# Designing a minibinder for a plant thioesterase domain

The target is a thioesterase domain-containing protein from Platanthera zijinensis.

Target sequence: MASPPYTAPVENFFWRIRRHQDILEDSERKNFYSDMIVCHLKVDRNESGRIYCTLKVDASCANPHNTLHGGVVASVAAEVGLACAKMMAGEEFFLGEHNTAYLAAAGINAEIEVEGCILRKGRSVIVTCINFRIKESKKLAYTTRSTYYVMPVASL

Starting binder: SLSAKELKKVLKKEFEDYFTTRNLDPKDPKDRKQAEDFKDQAQRAVLDAMKTASPEQRRKLSEFNLILQIAFTEVAYPDQ

Backbone model:
């Protein structure tokens, strides 16, 4: 099957990292970002197409500026978005595109309301929005868009 | 074989090189958007690879897409 056309920079990017393809086997091991998030994230409630969680910012998920680490933001958003997608359909979903806007910073000891919701639902794709609000100020600190795909076993 | 941490390092280097070789400044919103479009294209390429992958490989590629985002964030938003 022919791959879709990509710009030369993207093709070169994957050519240079292809020798690390066996990293996919390492990713089957317990993912320490997922384990860290499970320890810090408390699911408060869920309802049709929405999940509300609380995330406490402590030193273990902070960056050198003592605010919530951007990588933790991305990881939490991916997990909550996946949970939202699975609520809407009992199928296995796979993360595609993921984008985060960093609007403010959440400091150590902040409690963050993490709200996951469905923006769009199609046959093979679900788009989620994950909003991170500092509970005390109600300020939206981060917002994420993540796309999840359902792939048939014999897709082509 | 690389751990997720080692893969992140490799991907961070690739994104750092993207900025450097194009004389882009991650603190400039226009330059950051250009790099983000590149990152989005990379994630789309991974998604296309999933179309012909086994379910087990799709789970690995899904995690790869997450690591792409994390690595990009650390380079393009170094204060986060």
């Amino acid at each position: 099957m022919a791959s879709p056309p990509y710009t030369a920079p993207v093709e070169n990017f994957f050519w240079r990292i292809r020798r690390h393809q066996d990293i996919l086997e390492d990713s089957e091991r317990k993912n320490f970002y997922s384990d860290m998030i499970v320890c810090h994230l408390k699911v408060d409630r869920n309802e049709s197409g929405r999940i509300y969680c609380t995330l406490k910012v402590d030193a273990s998920c902070a960056n050198p500026h003592n605010t919530l680490h951007g990588g933790v933001v991305a990881s939490v958003a991916a997990e909550v978005g996946l949970a939202c997608a699975k609520m809407m359909a009992g199928e296995e979903f796979f993360l595609g595109e993921h984008n985060t806007a960093y609007l403010a910073a959440a400091g150590i000891n902040a409690e963050i309301e993490v709200e996951g919701c469905i923006l769009r639902k199609g046959r093979s794709v679900i788009v989620t929005c994950i909003n991170f609000r500092i509970k005390e100020s109600k300020k939206l600190a981060y917002t994420t868009r993540s796309t999840y795909y359902v792939m048939p076993v014999a897709s082509l | 074989s690389l751990s997720a941490k080692e893969l992140k390092k490799v991907l961070k280097k690739e994104f750092e090189d993207y900025f450097t070789t194009r004389n882009l400044d991650p603190k400039d919103p226009k330059d950051r958007k250009q790099a983000e479009d590149f990152k989005d294209q990379a994630q789309r390429a991974v998604l296309d690879a999933m179309k012909t992958a086994s379910p087990e490989q799709r789970r690995k590629l899904s995690e790869f897409n997450l690591i792409l985002q994390i690595a990009f964030t650390e380079v393009a938003y170094p204060d986060q």

Every structure and outcome here reflects a computed view of the interface, not a laboratory measurement.

## 1. L47→I

The first candidate, L47→I, is predicted to bind better than the starting design. In the binder's second helix, leucine lies against target Y149 and M151. Isoleucine keeps Y149 and trades M151 for the strand residues G96 and E97. Branching closer to the backbone may suit this surface. This candidate becomes the baseline.

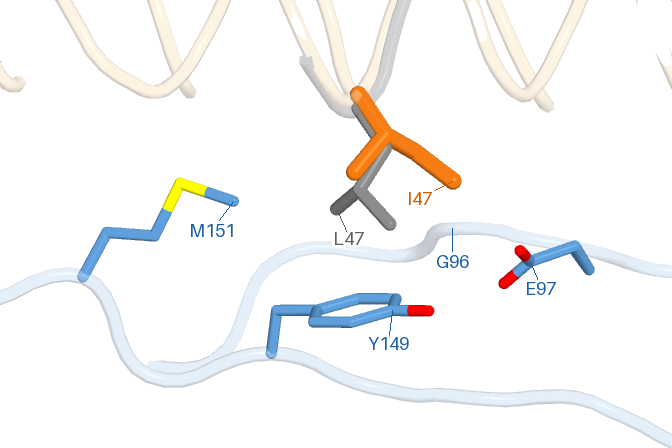
L47→I beside target G96, E97, Y149 and M151, with the old side chain gray, the new one orange and target residues blue. Each close-up shows one of several predicted models, with close polar atoms joined by dashes; the text counts only contacts that most of the models share.

## 2. S54→V

With S54→V, predicted binding is reduced. Neither residue makes lasting target contact from this loop between the second and third helices, so the contacts do not explain the loss. Serine stays.

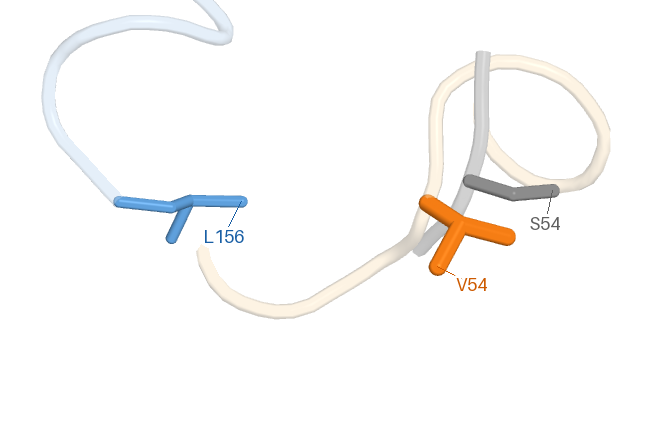
S54→V with target L156.

## 3. R58→E

R58→E ranks far worse. Arginine, in the third helix, rests against target F94 and M151 and hydrogen-bonds to the M151 backbone. With glutamate, the binder cannot be placed reliably. The shorter, negative side chain probably lacks both the reach and the hydrogen-bond donors this site calls for. Arginine is retained.

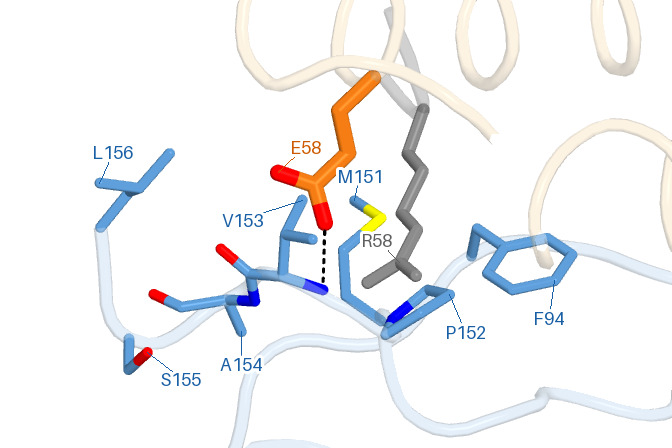
R58→E near target F94, M151 and P152.

## 4. D40→N, A42→L and K51→R

Together, D40→N, A42→L and K51→R improve predicted binding. All lie in the second helix. Asparagine preserves aspartate's hydrogen bond to target N99, and arginine, like lysine, only grazes target M151. Where alanine meets target F13, leucine spans V10, F13 and F14. Fuller coverage of this hydrophobic patch is a plausible explanation, though no mutation is tested alone. All three enter the baseline.

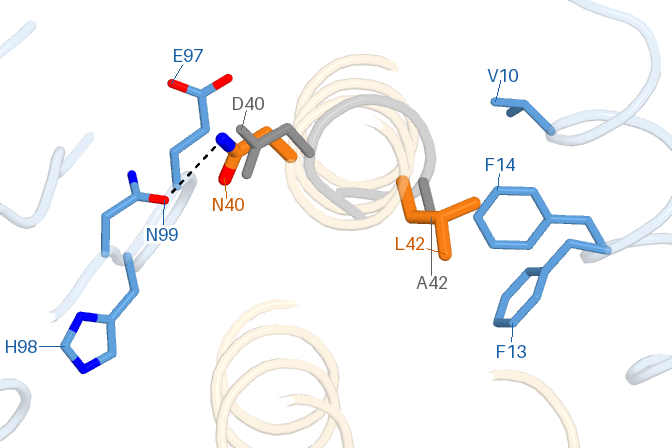
A42→L and D40→N with target V10, F13, F14 and N99.

## 5. A45→V

A45→V is predicted to bind much worse. Both residues contact target Y6 and F14 from the second helix, so the added bulk finds no new partner. Valine may crowd a snug site, and it favors helices less than alanine does. The baseline keeps alanine.

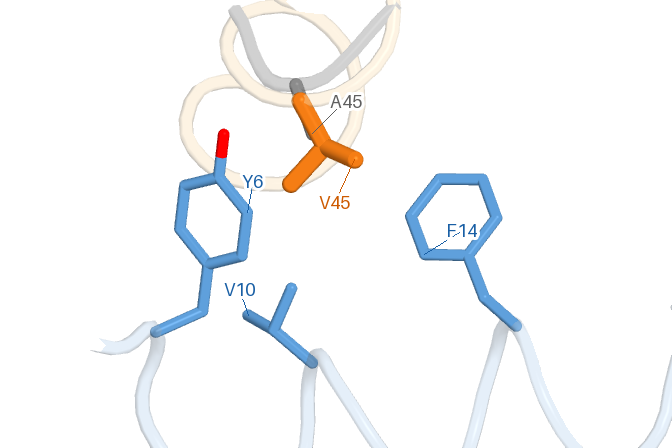
A45→V beside target Y6, V10 and F14.

## 6. E14→K, F38→L and N65→M

Predicted binding falls sharply with E14→K, F38→L and N65→M. In the first helix, E14 forms a salt bridge with target R16 and touches F13 and I17. In the second, F38 covers target P9, V10 and F13. Neither replacement holds steady contact.

In the third helix, methionine stays against target L95 and G96 but cannot reproduce asparagine's hydrogen bonds to their backbone. The binder also settles differently. Any of these losses could matter, and none of the mutations is kept.

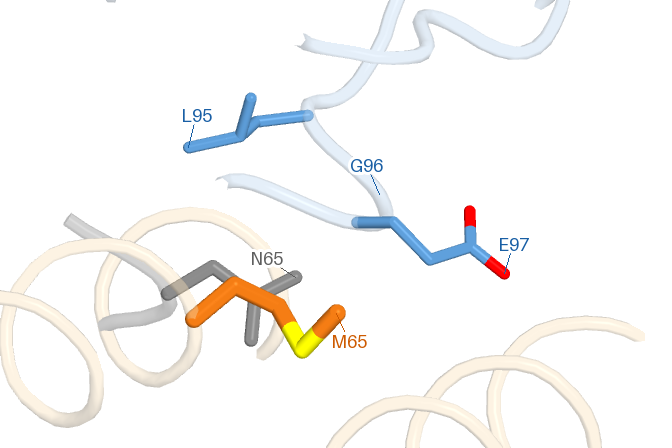
N65→M beside target L95, G96 and E97.

## 7. E74→D

E74→D leaves predicted binding essentially unchanged. Glutamate in the third helix leans on target H69, which the shorter aspartate hardly reaches. Close contact here seems dispensable, at least while the negative charge remains. The baseline stands.

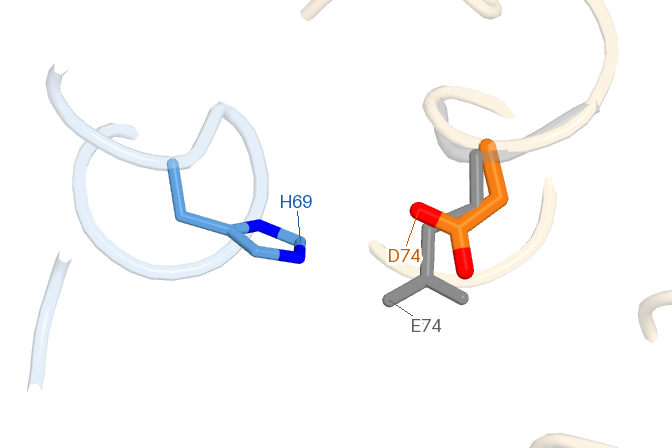
E74→D next to target H69.

## 8. V10→Q

The V10→Q candidate ranks about level with the baseline. Glutamine preserves valine's contact with target H20 from the first helix and adds a hydrogen bond to it. That gain may be offset by the cost of shedding water, or by contacts lost elsewhere, such as binder D48 with target Y6. Valine remains.

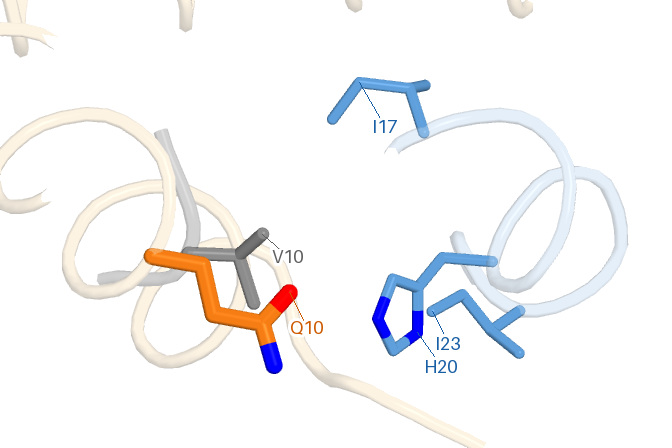
V10→Q with target I17, H20 and I23.

## 9. N40→D, R51→K and T73→V

Combining N40→D, R51→K and T73→V makes little difference to predicted binding. The restored aspartate still hydrogen-bonds to target N99, and lysine still only brushes target M151. In the third helix, valine keeps threonine's contacts with target G70 and Y102 but lacks the hydroxyl that bonds to Y102.

Unless effects cancel, that bond matters little, and A42→L is the likeliest source of candidate 4's gain. The baseline is unchanged.

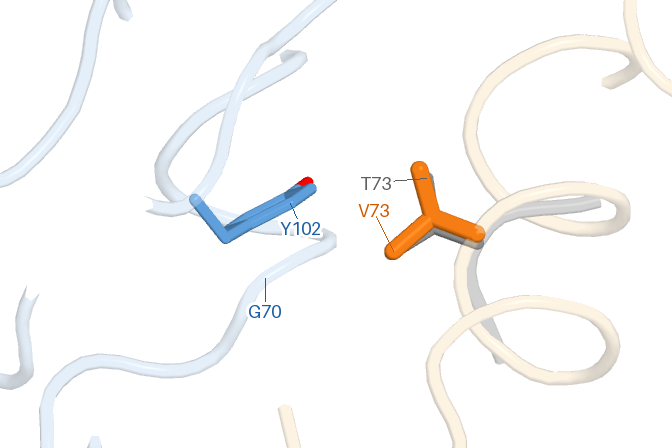
T73→V beside target G70 and Y102.

## 10. Q69→R

Q69→R greatly reduces predicted binding. Glutamine in the third helix lies against target H98. Arginine instead reaches target A74 and hydrogen-bonds to S75, while the binder moves and its first helix loses contacts. The long, charged side chain may fit only by displacing the rest of the interface. Glutamine stays.

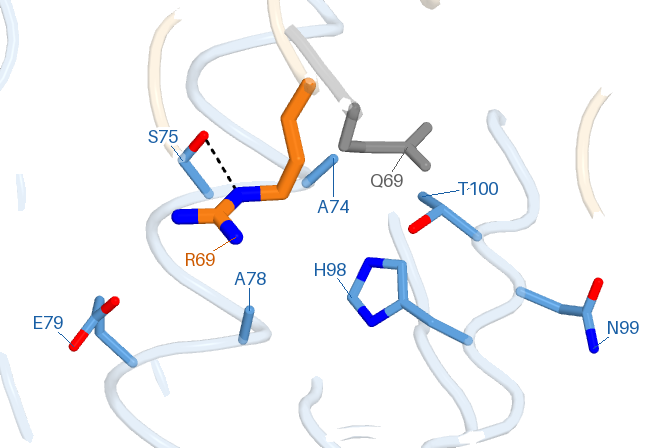
Q69→R among target A74, S75 and H98.

## 11. Y77→R

The Y77→R candidate is predicted to bind far worse. Both residues touch target Y102 from the binder's C-terminal loop, but an aromatic ring may make the better partner. Binder N40 also loses its hydrogen bond to target N99, so the cause need not be purely local. Tyrosine is kept.

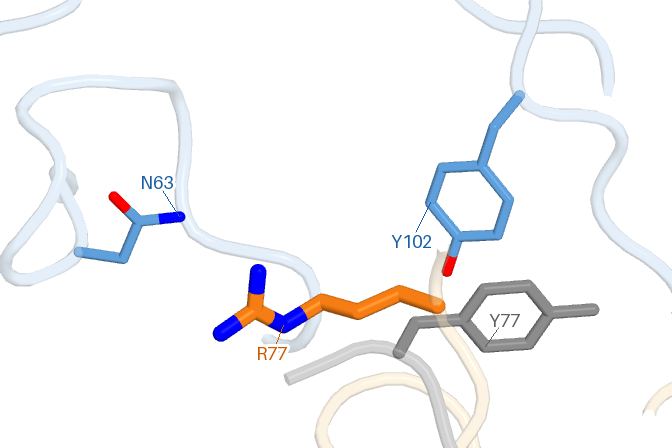
Y77→R with target N63 and Y102.

## 12. V46→I

V46→I ranks better. Both side chains meet target F14 from the second helix, and isoleucine's extra carbon may fill the space more completely. Nearby, binder I47 gains contact with target F94 and L95, and binder N40 with target E97. This suggests a closer-seated helix, although binder R59 loses a salt bridge to target E92. I46 joins the baseline.

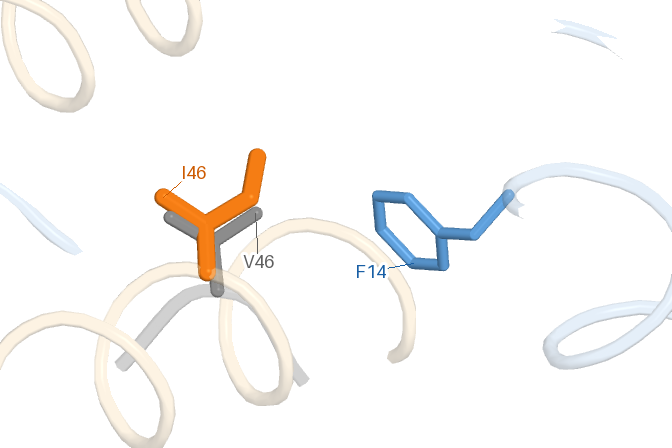
V46→I against target F14.

## 13. N40→D, L42→A and I47→L

Predicted binding is much reduced by N40→D, L42→A and I47→L, which all restore starting residues. Aspartate loses the bond to target N99, and alanine gives up target V10. Leucine touches target F94 and P152 but leaves L95, G96, Y149 and M151. Binder Q43 also loses its hydrogen bond to the target H98 backbone.

Since candidate 9 tolerates D40, the hydrophobic changes are the likelier causes, though their shares are unknown. The baseline holds.

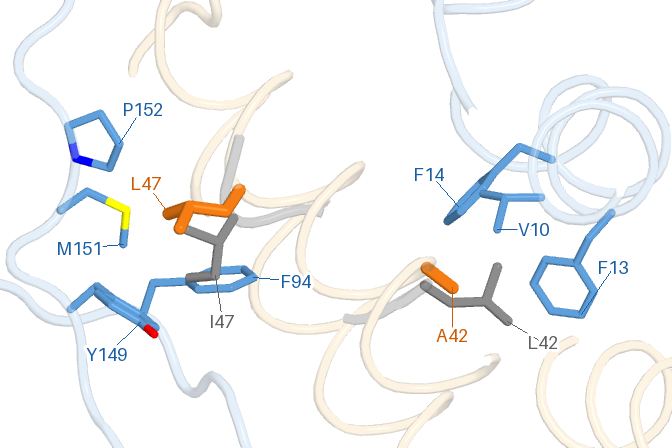
I47→L and L42→A with target V10, F13, F14, F94, Y149 and M151.

## 14. L2→K, S3→Y and E74→N

The candidate carrying L2→K, S3→Y and E74→N ranks much worse. In the baseline, N-terminal L2 and S3 touch target I23 and E28 respectively, while E74 meets target H69. The mutant has no dependable modelled position on the target. Lost hydrophobic contact, added bulk or lost charge could each contribute. All three mutations are dropped.

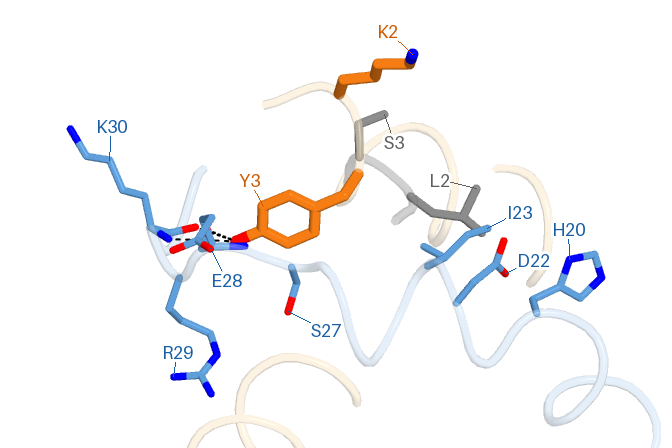
S3→Y and L2→K near target I23, E28 and R29.

## 15. S3→K, N40→H and D79→L

With S3→K, N40→H and D79→L, the design is predicted to bind far worse. Lysine contacts target D26 where serine meets E28. Histidine stays against target E97 but moves its hydrogen bond from N99 to the H98 backbone. Near the binder's C-terminus, leucine skims target N63 and H65 as aspartate does, perhaps leaving hydrophobic surface exposed. The contacts single out no cause, and nothing is carried forward.

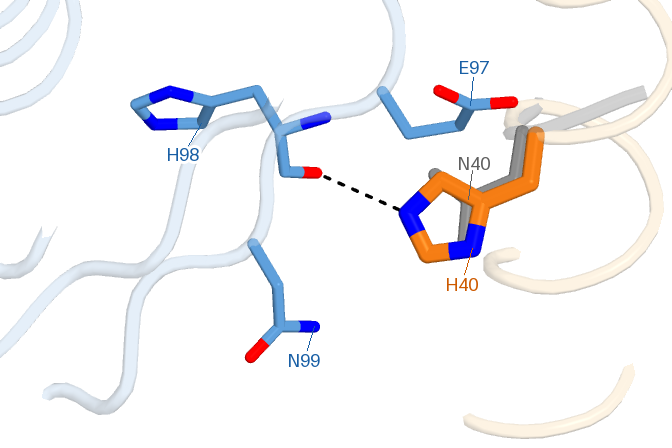
N40→H beside target E97, H98 and N99.

## 16. I47→V

I47→V reduces predicted binding. Isoleucine touches target F94, L95, G96, Y149 and M151, whereas valine retains only Y149. Taken with candidate 1, this suggests that the site needs both isoleucine's shape and its length: leucine has the size and valine the branching, but each ranks lower. Isoleucine stays.

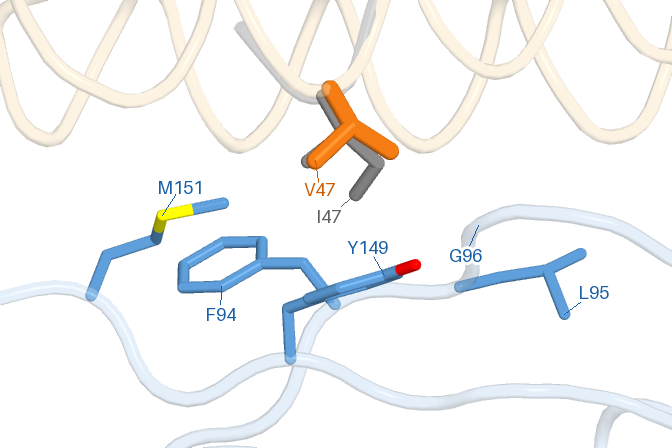
I47→V with target F94, L95, G96, Y149 and M151.

## The final design

Candidate 12 is the best overall and is predicted to bind far better than the start. It carries D40→N, A42→L, V46→I, L47→I and K51→R, all in the second helix, and its interface is modelled with confidence.

Final binder: SLSAKELKKVLKKEFEDYFTTRNLDPKDPKDRKQAEDFKNQLQRAIIDAMRTASPEQRRKLSEFNLILQIAFTEVAYPDQ

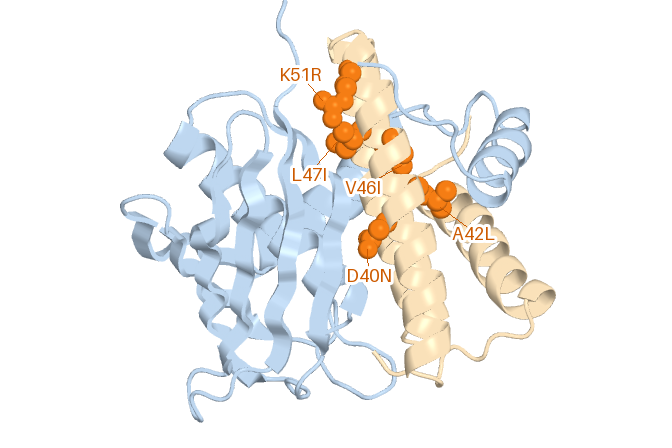
The final complex, with the target pale blue, the binder pale orange and side chains that differ from the start as orange spheres.

## What this target wants from a binder

The predictions favor closely fitted hydrophobic side chains on the second helix. Binder L42 and I46 cover the target patch formed by V10, F13 and F14, while I47 lies on the strands around G96 and Y149. Beside target Y6 and F14, binder position 45 does better with small alanine than with valine.

They also favor keeping binder R58 near target F94 and M151, Q69 against target H98, and aromatic Y77 against target Y102. Binder E14, F38 and N65 supply a salt bridge, aromatic contact and backbone hydrogen bonds respectively, though they are tested only together. Binder positions 10, 51, 73 and 74 appear to tolerate certain modest changes.

The mutations to avoid, according to these predictions, include charge reversal at binder position 58, arginine at 69 or 77, and valine at 45, 47 or 54. An added hydrogen bond does not by itself ensure better predicted binding, and the gains here seem to come mainly from a better hydrophobic fit.